The target was a bacterial TIGR02453 family protein.

Target sequence: MFTKETFQFLTALKEKNYKEWFHANKKRYEAIKKEMAAITNDLIAGIASFDASVKDNTAKDCTFRINRDIRFSTDKSPYKTNLGAFIVEGGKKSGLAGYYLHVEPGNCFIGGGLHMPPSPTLKAVRSEIYNYTDEFLKIINDPNFKKYFGEIYGDKLKTAPKGFDKDFEYIDLLRYKSYTVALTTTSEELMKPDGFEKTLDIFEAMHPFIAYLNRGIKENQS

Starting minibinder sequence: MFDFISAGEEFERSGDLLEGELILSLEYIVNELADGKDQELLSAFYKYKDFYDKYADNEEDEIVAIFHELQDEFSKAFKKALQ

The two are predicted to dock like this:
Amino acid sequence: MFTKETFQFLTALKEKNYKEWFHANKKRYEAIKKEMAAITNDLIAGIASFDASVKDNTAKDCTFRINRDIRFSTDKSPYKTNLGAFIVEGGKKSGLAGYYLHVEPGNCFIGGGLHMPPSPTLKAVRSEIYNYTDEFLKIINDPNFKKYFGEIYGDKLKTAPKGFDKDFEYIDLLRYKSYTVALTTTSEELMKPDGFEKTLDIFEAMHPFIAYLNRGIKENQS
Amino acid sequence: MFDFISAGEEFERSGDLLEGELILSLEYIVNELADGKDQELLSAFYKYKDFYDKYADNEEDEIVAIFHELQDEFSKAFKKALQ
């Protein structure tokens, strides 16, 4: 899936994160960017075989620029030391749940879901869980799902969300601020001959969760 | 209102996956904070968001500099609105 050069470049960028080094290594970056776009297009096609909602996506719609938004950070390093592909219906700006590949030396993961959504989107998802609880439990307790992802990842509200019965048996499932799952992996696993196929298998195991979230978003927003 | 600091911190932590999702959350927060009245905040935010919508994938130094300028203007207006 990925070449060793991708991780060598990102490792060097982490150590030499400034404009002069980046521009001196621009040809390396352009090759890695092309590699990431090709992998992302292959992932879109593979995911589309079990989730037709992403079939019209392109790598441009699903990948991110290398430049950091430094305005909200004390770290003024100009470049990200990671690559990401967020494959989601309508592209990365749609506000829907999607499939995410994170590529960073020492911090690779295969994940997805809905991260830090606006309050109306959270309410829509919480409404789906409240109204179709048994379906949600079946998804998150599925043996293949739990084998890869364990528990839903992320911070919770300290109390029950407004607008839901606090005595609801599964009120704890509504306290998440994000609805995301992830499997930690390695650059070595991603570089193996079967790395792409394994990544698709993991995304396929995630699909019922993604589809459930997106149904909630589409059906419960007014 | 109580989610503003959280949203800012998540912009810094999450990297690539959340740029699109976080701007939608930030838009919701900005509209709640402005309450239809703080036109300086609304103008600064939508100037930034409109540029992001057009240039989110552009990596040219000149475009990145404009992003930072618009982010600075937005940050000033946002901090003022929180007073």

All structures were modeled, and every effect on binding is a prediction rather than a measurement.

The first candidate introduced E59W into the starting binder, the initial template (the best design so far). Loop residue E59 formed a salt bridge with target K33, hydrogen-bonded to Y29 and the I66 backbone, and lay against R65. Predicted binding after E59W was far worse than that of the template. The variant could not be placed reliably on the target, perhaps because a bulky, uncharged indole could not replace the carboxylate's polar interactions.

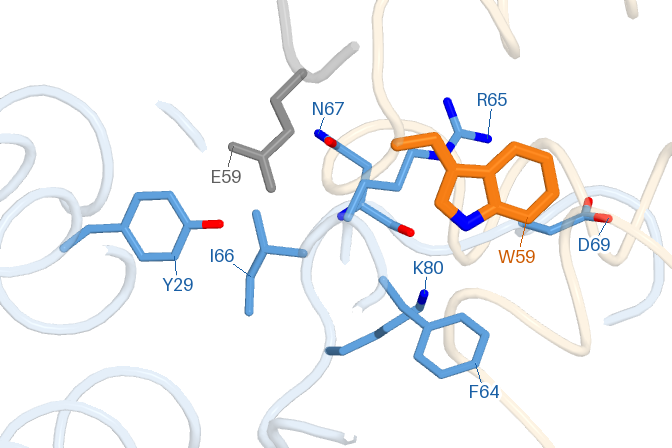
E59W laid onto the template's pose near target Y29, R65 and I66, with the old side chain gray, the new one orange and target residues blue. Dashes in these pictures mark polar contacts in a single prediction; some don't hold up in repeat predictions, and the text doesn't count them.

D16K reversed the charge of a binder loop residue that paired with target K80 and contacted F64 and the G84 backbone. The variant's engagement with the target likely remained steady. K16 only grazed target Y100, suggesting that the aspartate's contacts were dispensable. The template was unchanged.

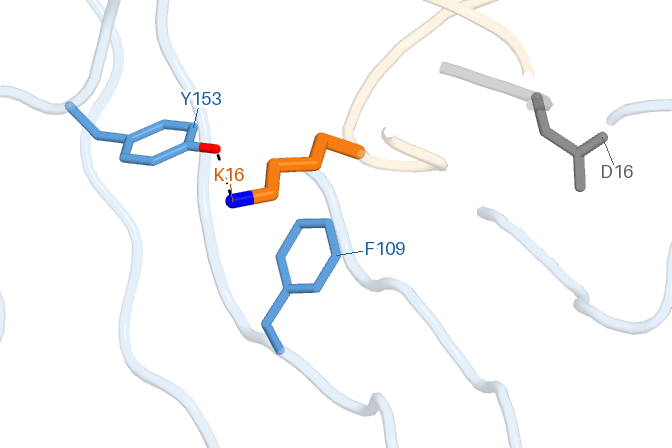
D16K with target F109 and Y153, the template laid onto the variant's pose.

K79F altered a position in binder helix 4 that had no lasting target contact. Compared with the template, it produced equivalent predicted binding and was not adopted. F79 reached target F72, but losses elsewhere, including the salt bridge from binder E12 to target R68, may have offset this.

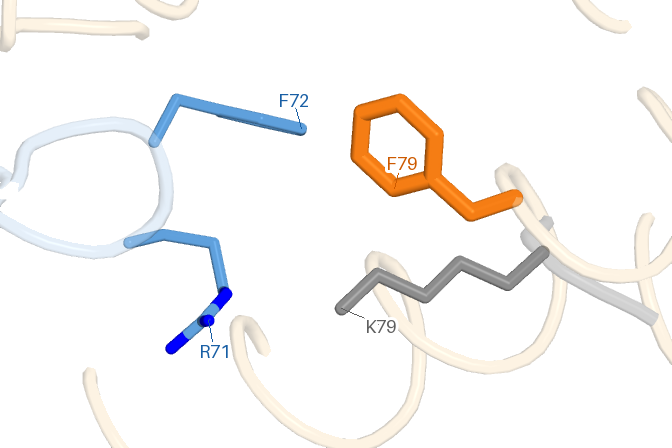
K79F beside target R71 and F72.

E21M replaced a helix 2 glutamate that touched target F86 and hydrogen-bonded to the H115 backbone. Modeled binding after E21M was better than that of the template, and this candidate became the new template. M21 settled against target G95 and P117, a largely nonpolar site that probably suited a flexible hydrophobic side chain better than a charge.

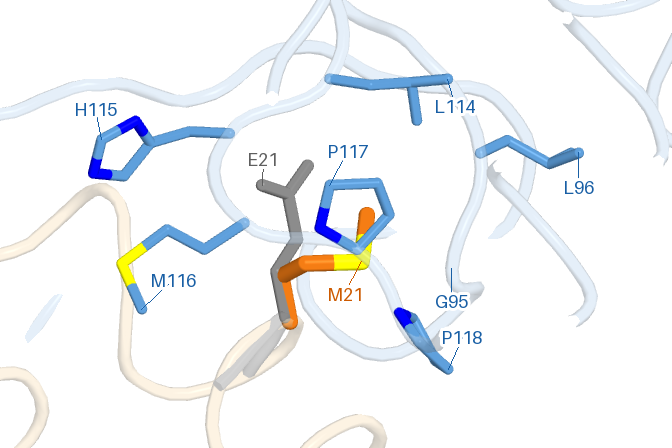
E21M among target G95, L96, H115 and P117.

Y52L exchanged a helix 3 tyrosine that rested against target K93. The variant's predicted engagement weakened, and the mutation was dropped. L52 scarcely reached K93, and binder D53 traded its backbone hydrogen bond to that lysine for a salt bridge. The broad ring probably supported the lysine's aliphatic chain better than leucine could.

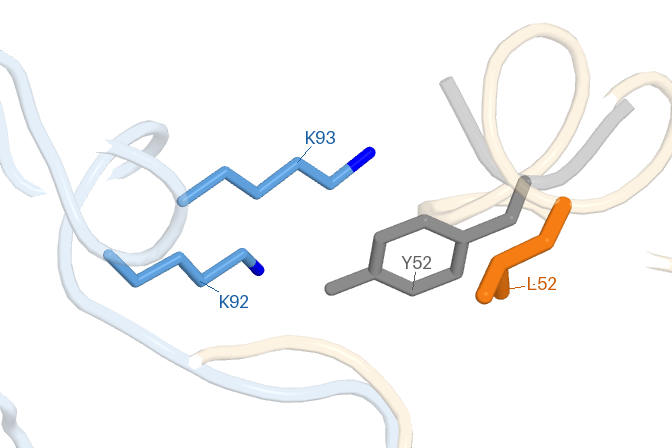
Y52L beside target K92 and K93.

E59Q substituted an amide for the binder carboxylate that engaged target Y29, K33 and the I66 backbone. Relative to the template, it produced much looser predicted binding and was rejected. Q59 kept the hydrogen bond to Y29 but lost the K33 salt bridge and the bond to I66. Since the shape was nearly unchanged, the charge itself appeared important.

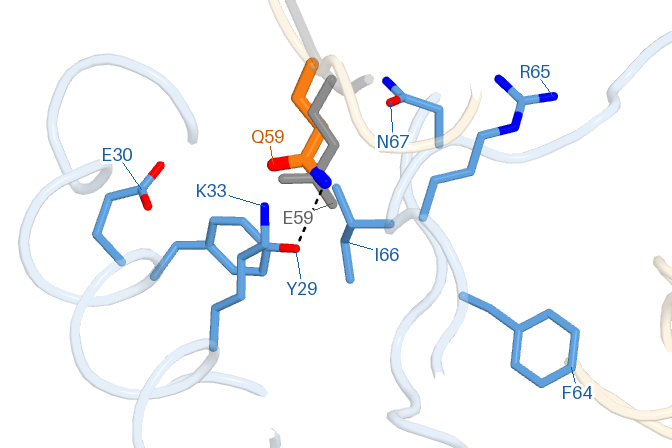
E59Q with target Y29, K33, R65 and I66.

Y28I replaced a helix 2 ring that lay across target S119 and P120. Computed binding after Y28I was worse than that of the template, which was retained. I28 touched only P120, and binder S25 lost its hydrogen bond to the target M116 backbone. A short, branched side chain probably covered this surface less well.

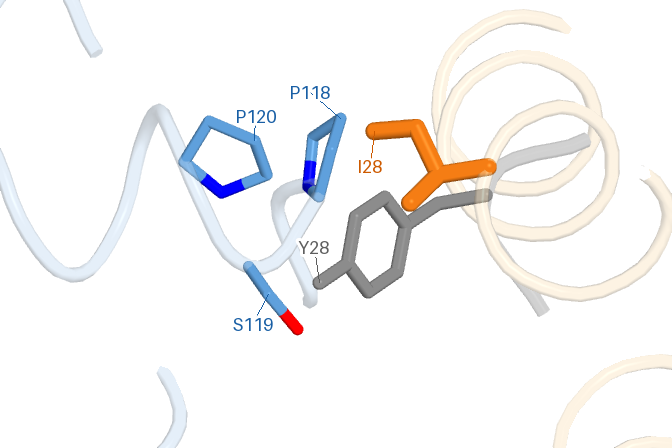
Y28I against target P118, S119 and P120.

Y28W+A56D changed the same tyrosine together with a binder loop alanine that only brushed target R65. This variant's engagement likely strengthened, and it became the template. W28 preserved the S119 and P120 contacts, while D56 formed salt bridges with target K92 and K93, and binder D57 switched from target K92 to K60. Both the larger ring and the added charge could have helped, but neither was tested alone.

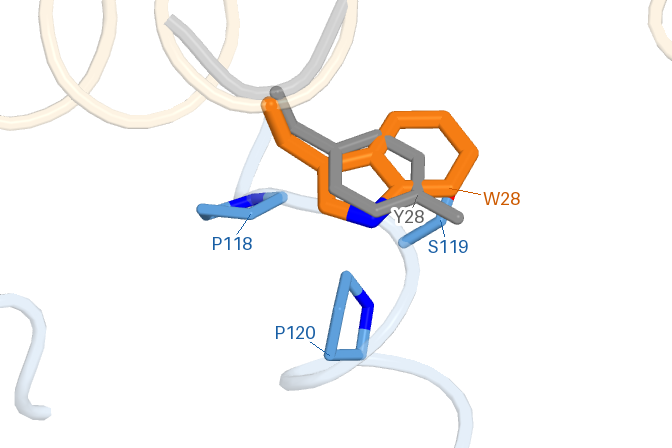
Y28W, from Y28W+A56D, against target P118, S119 and P120.

S75T added a methyl group to a helix 4 residue with no persistent target contact. It produced predicted binding equivalent to the template's and was not kept. T75 touched target F72 and hydrogen-bonded to its backbone, but these additions apparently contributed little.

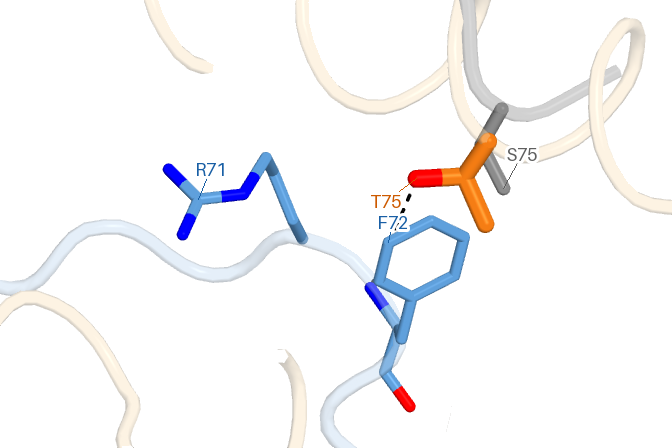
S75T beside target R71 and F72.

D56E lengthened the binder side chain that bridged target K92 and K93. Predicted binding after D56E was worse than that of the template, so aspartate stayed. E56 paired only with K92, leaving K93 to binder D53. The shorter side chain probably placed its charge better between the lysines.

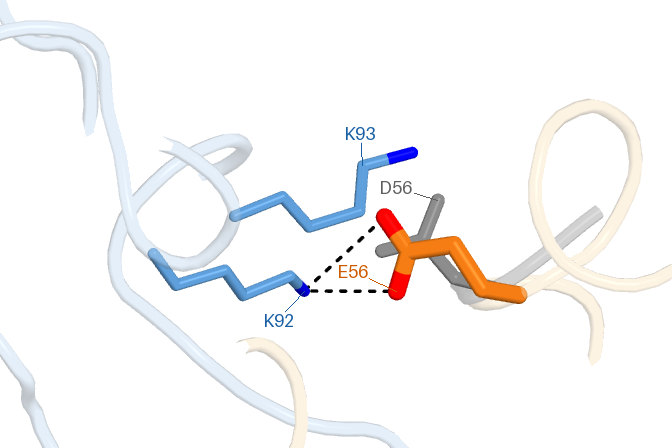
D56E with target K92 and K93.

G8L placed a side chain at a helix 1 position that had no regular contact with the target. The variant's modeled engagement increased, and it was carried forward as the template. L8 nestled against target F72. It may have helped by burying that ring, by stabilizing the helix relative to glycine, or both.

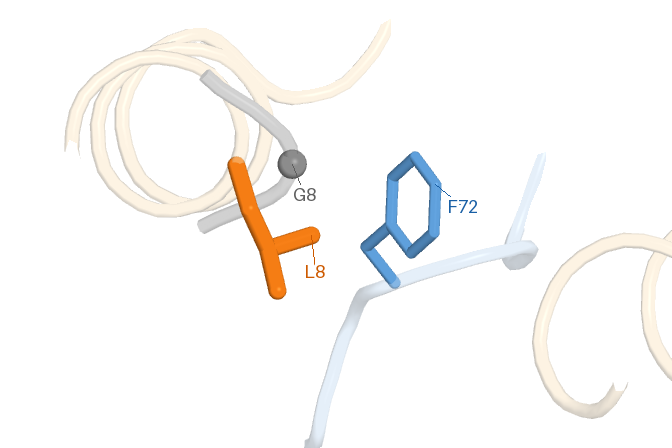
G8L beside target F72.

E59Y put a phenol in place of the binder glutamate bonded to target Y29, K33 and I66. Compared with the template, it produced far looser predicted binding and was discarded. Y59 contacted target F22, K26, Y29 and I66 and hydrogen-bonded to E30. These interactions apparently could not compensate for losing the glutamate's salt bridge and hydrogen bonds.

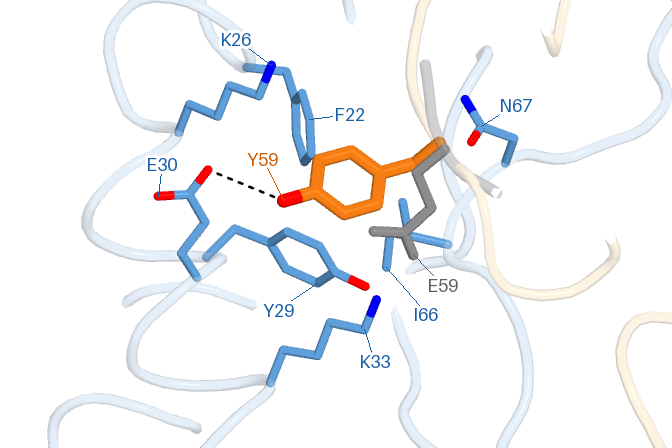
Target F22, K26, Y29, E30 and K33 around E59Y.

L22S+V64Y altered a helix 2 leucine that touched target M116 and a helix 4 valine that touched N67. Computed binding after these mutations was far worse than that of the template, and neither was kept. S22 lost contact with the target, whereas Y64 reached P78 and hydrogen-bonded to the R68 and P78 backbones. The binder shifted, separating its L8 from target F72 and its F11 from target M116. Lost hydrophobic contact, added bulk or both could have been responsible.

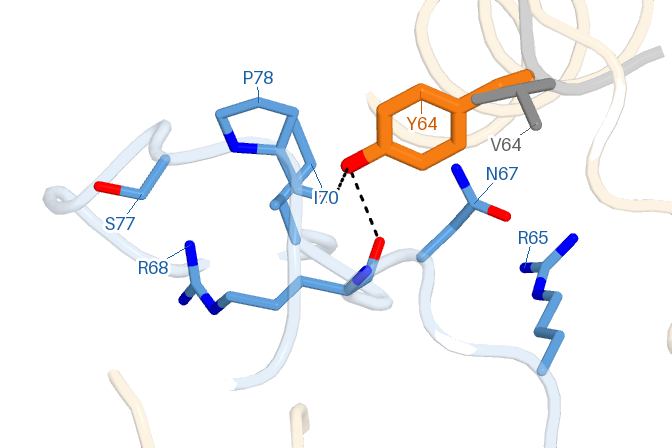
V64Y, from L22S+V64Y, near target N67, R68 and P78.

F11N+E12R changed adjacent helix 1 residues: F11 lay against target F72 and M116, and E12 against F72. The variant's engagement was predicted to weaken, and the template stood. N11 made no stable contact, R12 touched target S73, and binder S14 and L22 both lost M116. Removing the aromatic ring was a plausible cause, although its effect could not be separated from the charge reversal.

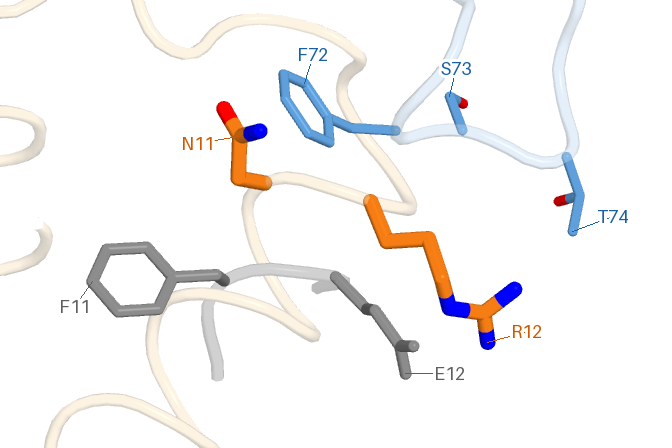
F11N+E12R near target F72, S73 and T74, the template laid onto the variant's pose.

Q71K replaced a helix 4 glutamine that hydrogen-bonded to target D69 and the I70 backbone and contacted R71. It produced looser modeled binding than the template and was set aside. The new lysine formed a salt bridge with D69, but the pose moved and binder L8 and F11 left target F72. A neutral amide probably fitted better here, next to the positive charge of target R71.

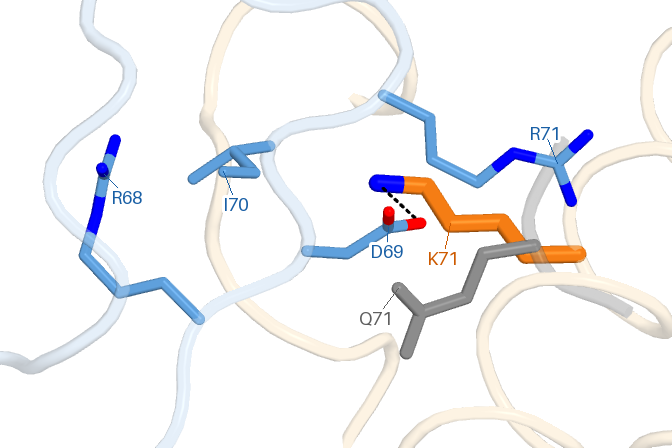
Q71K with target D69, I70 and R71.

E10D shortened a helix 1 residue that formed a salt bridge with target K177. Predicted binding after E10D was on par with that of the template, which stayed in place. D10 kept the salt bridge despite lying near the like charge of target D155, suggesting that either acid would serve.

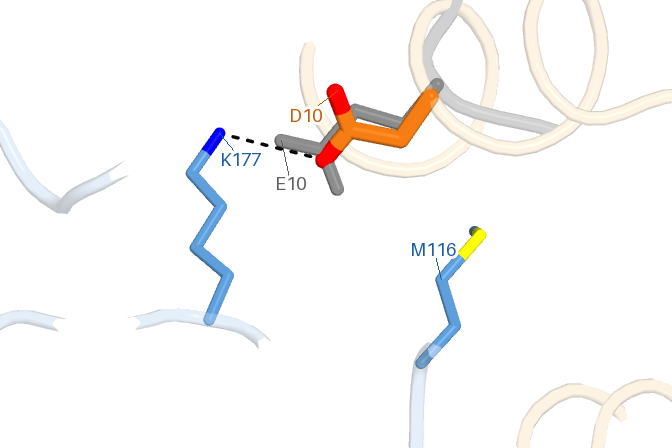
E10D with target M116 and K177.

E59L substituted a hydrophobic side chain for the binder glutamate linked to target Y29, K33, R65 and I66. The variant's predicted engagement fell sharply, and it was not adopted. L59 still touched Y29, R65 and I66 but made no salt bridge or hydrogen bond. As with tryptophan, glutamine and tyrosine, the missing carboxylate was the likely explanation.

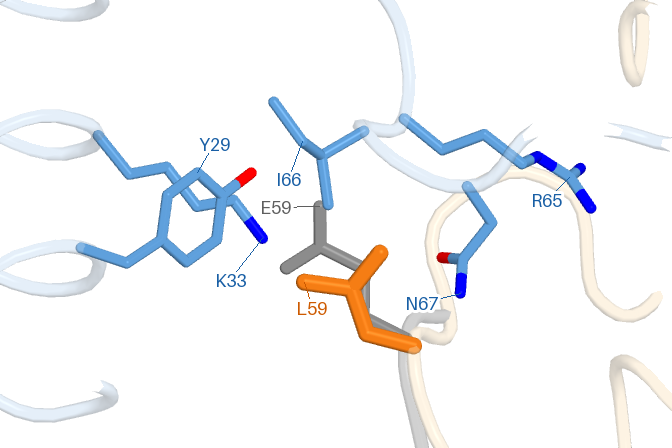
E59L with target Y29, K33, R65 and I66.

The best design overall was G8L+E21M+Y28W+A56D, with a confidently modeled interface and far better predicted binding than the starting binder.

Final sequence: MFDFISALEEFERSGDLLEGMLILSLEWIVNELADGKDQELLSAFYKYKDFYDKYDDNEEDEIVAIFHELQDEFSKAFKKALQ

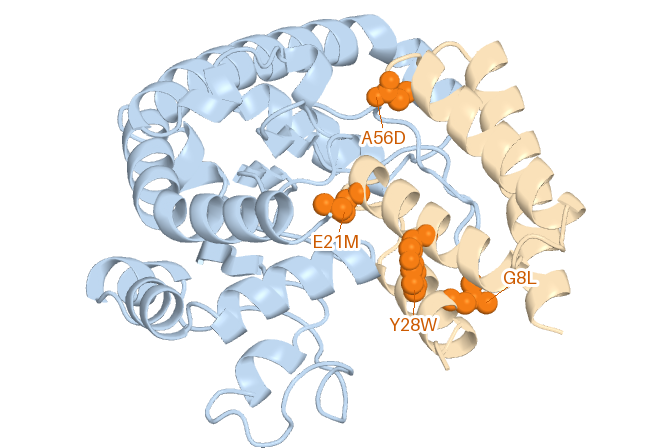
The final complex, with the target pale blue, the binder pale orange and side chains that differ from the start as orange spheres.

The predictions most clearly favored glutamate at binder position 59, facing target Y29, K33 and the I66 backbone; every replacement tried was strongly disfavored. They also favored aspartate over glutamate at 56, between target K92 and K93, and glutamine over lysine at 71, beside target D69 and R71.

The preferred nonpolar contacts were binder L8 on target F72, M21 against target G95 and P117, and aromatic rings at binder positions 28 and 52, over target S119 and P120 and along K93, respectively. Paired mutations gave less certain support for keeping binder F11, E12, L22 and V64. Binder positions 10, 16, 75 and 79 tolerated the substitutions tried, and extra contact with target F72 from helix 4 brought no predicted gain. The changes to avoid were removing the charge at 59, shrinking the rings at 28 and 52, and gaining a local contact at the cost of shifting helix 1 away from target F72 and M116.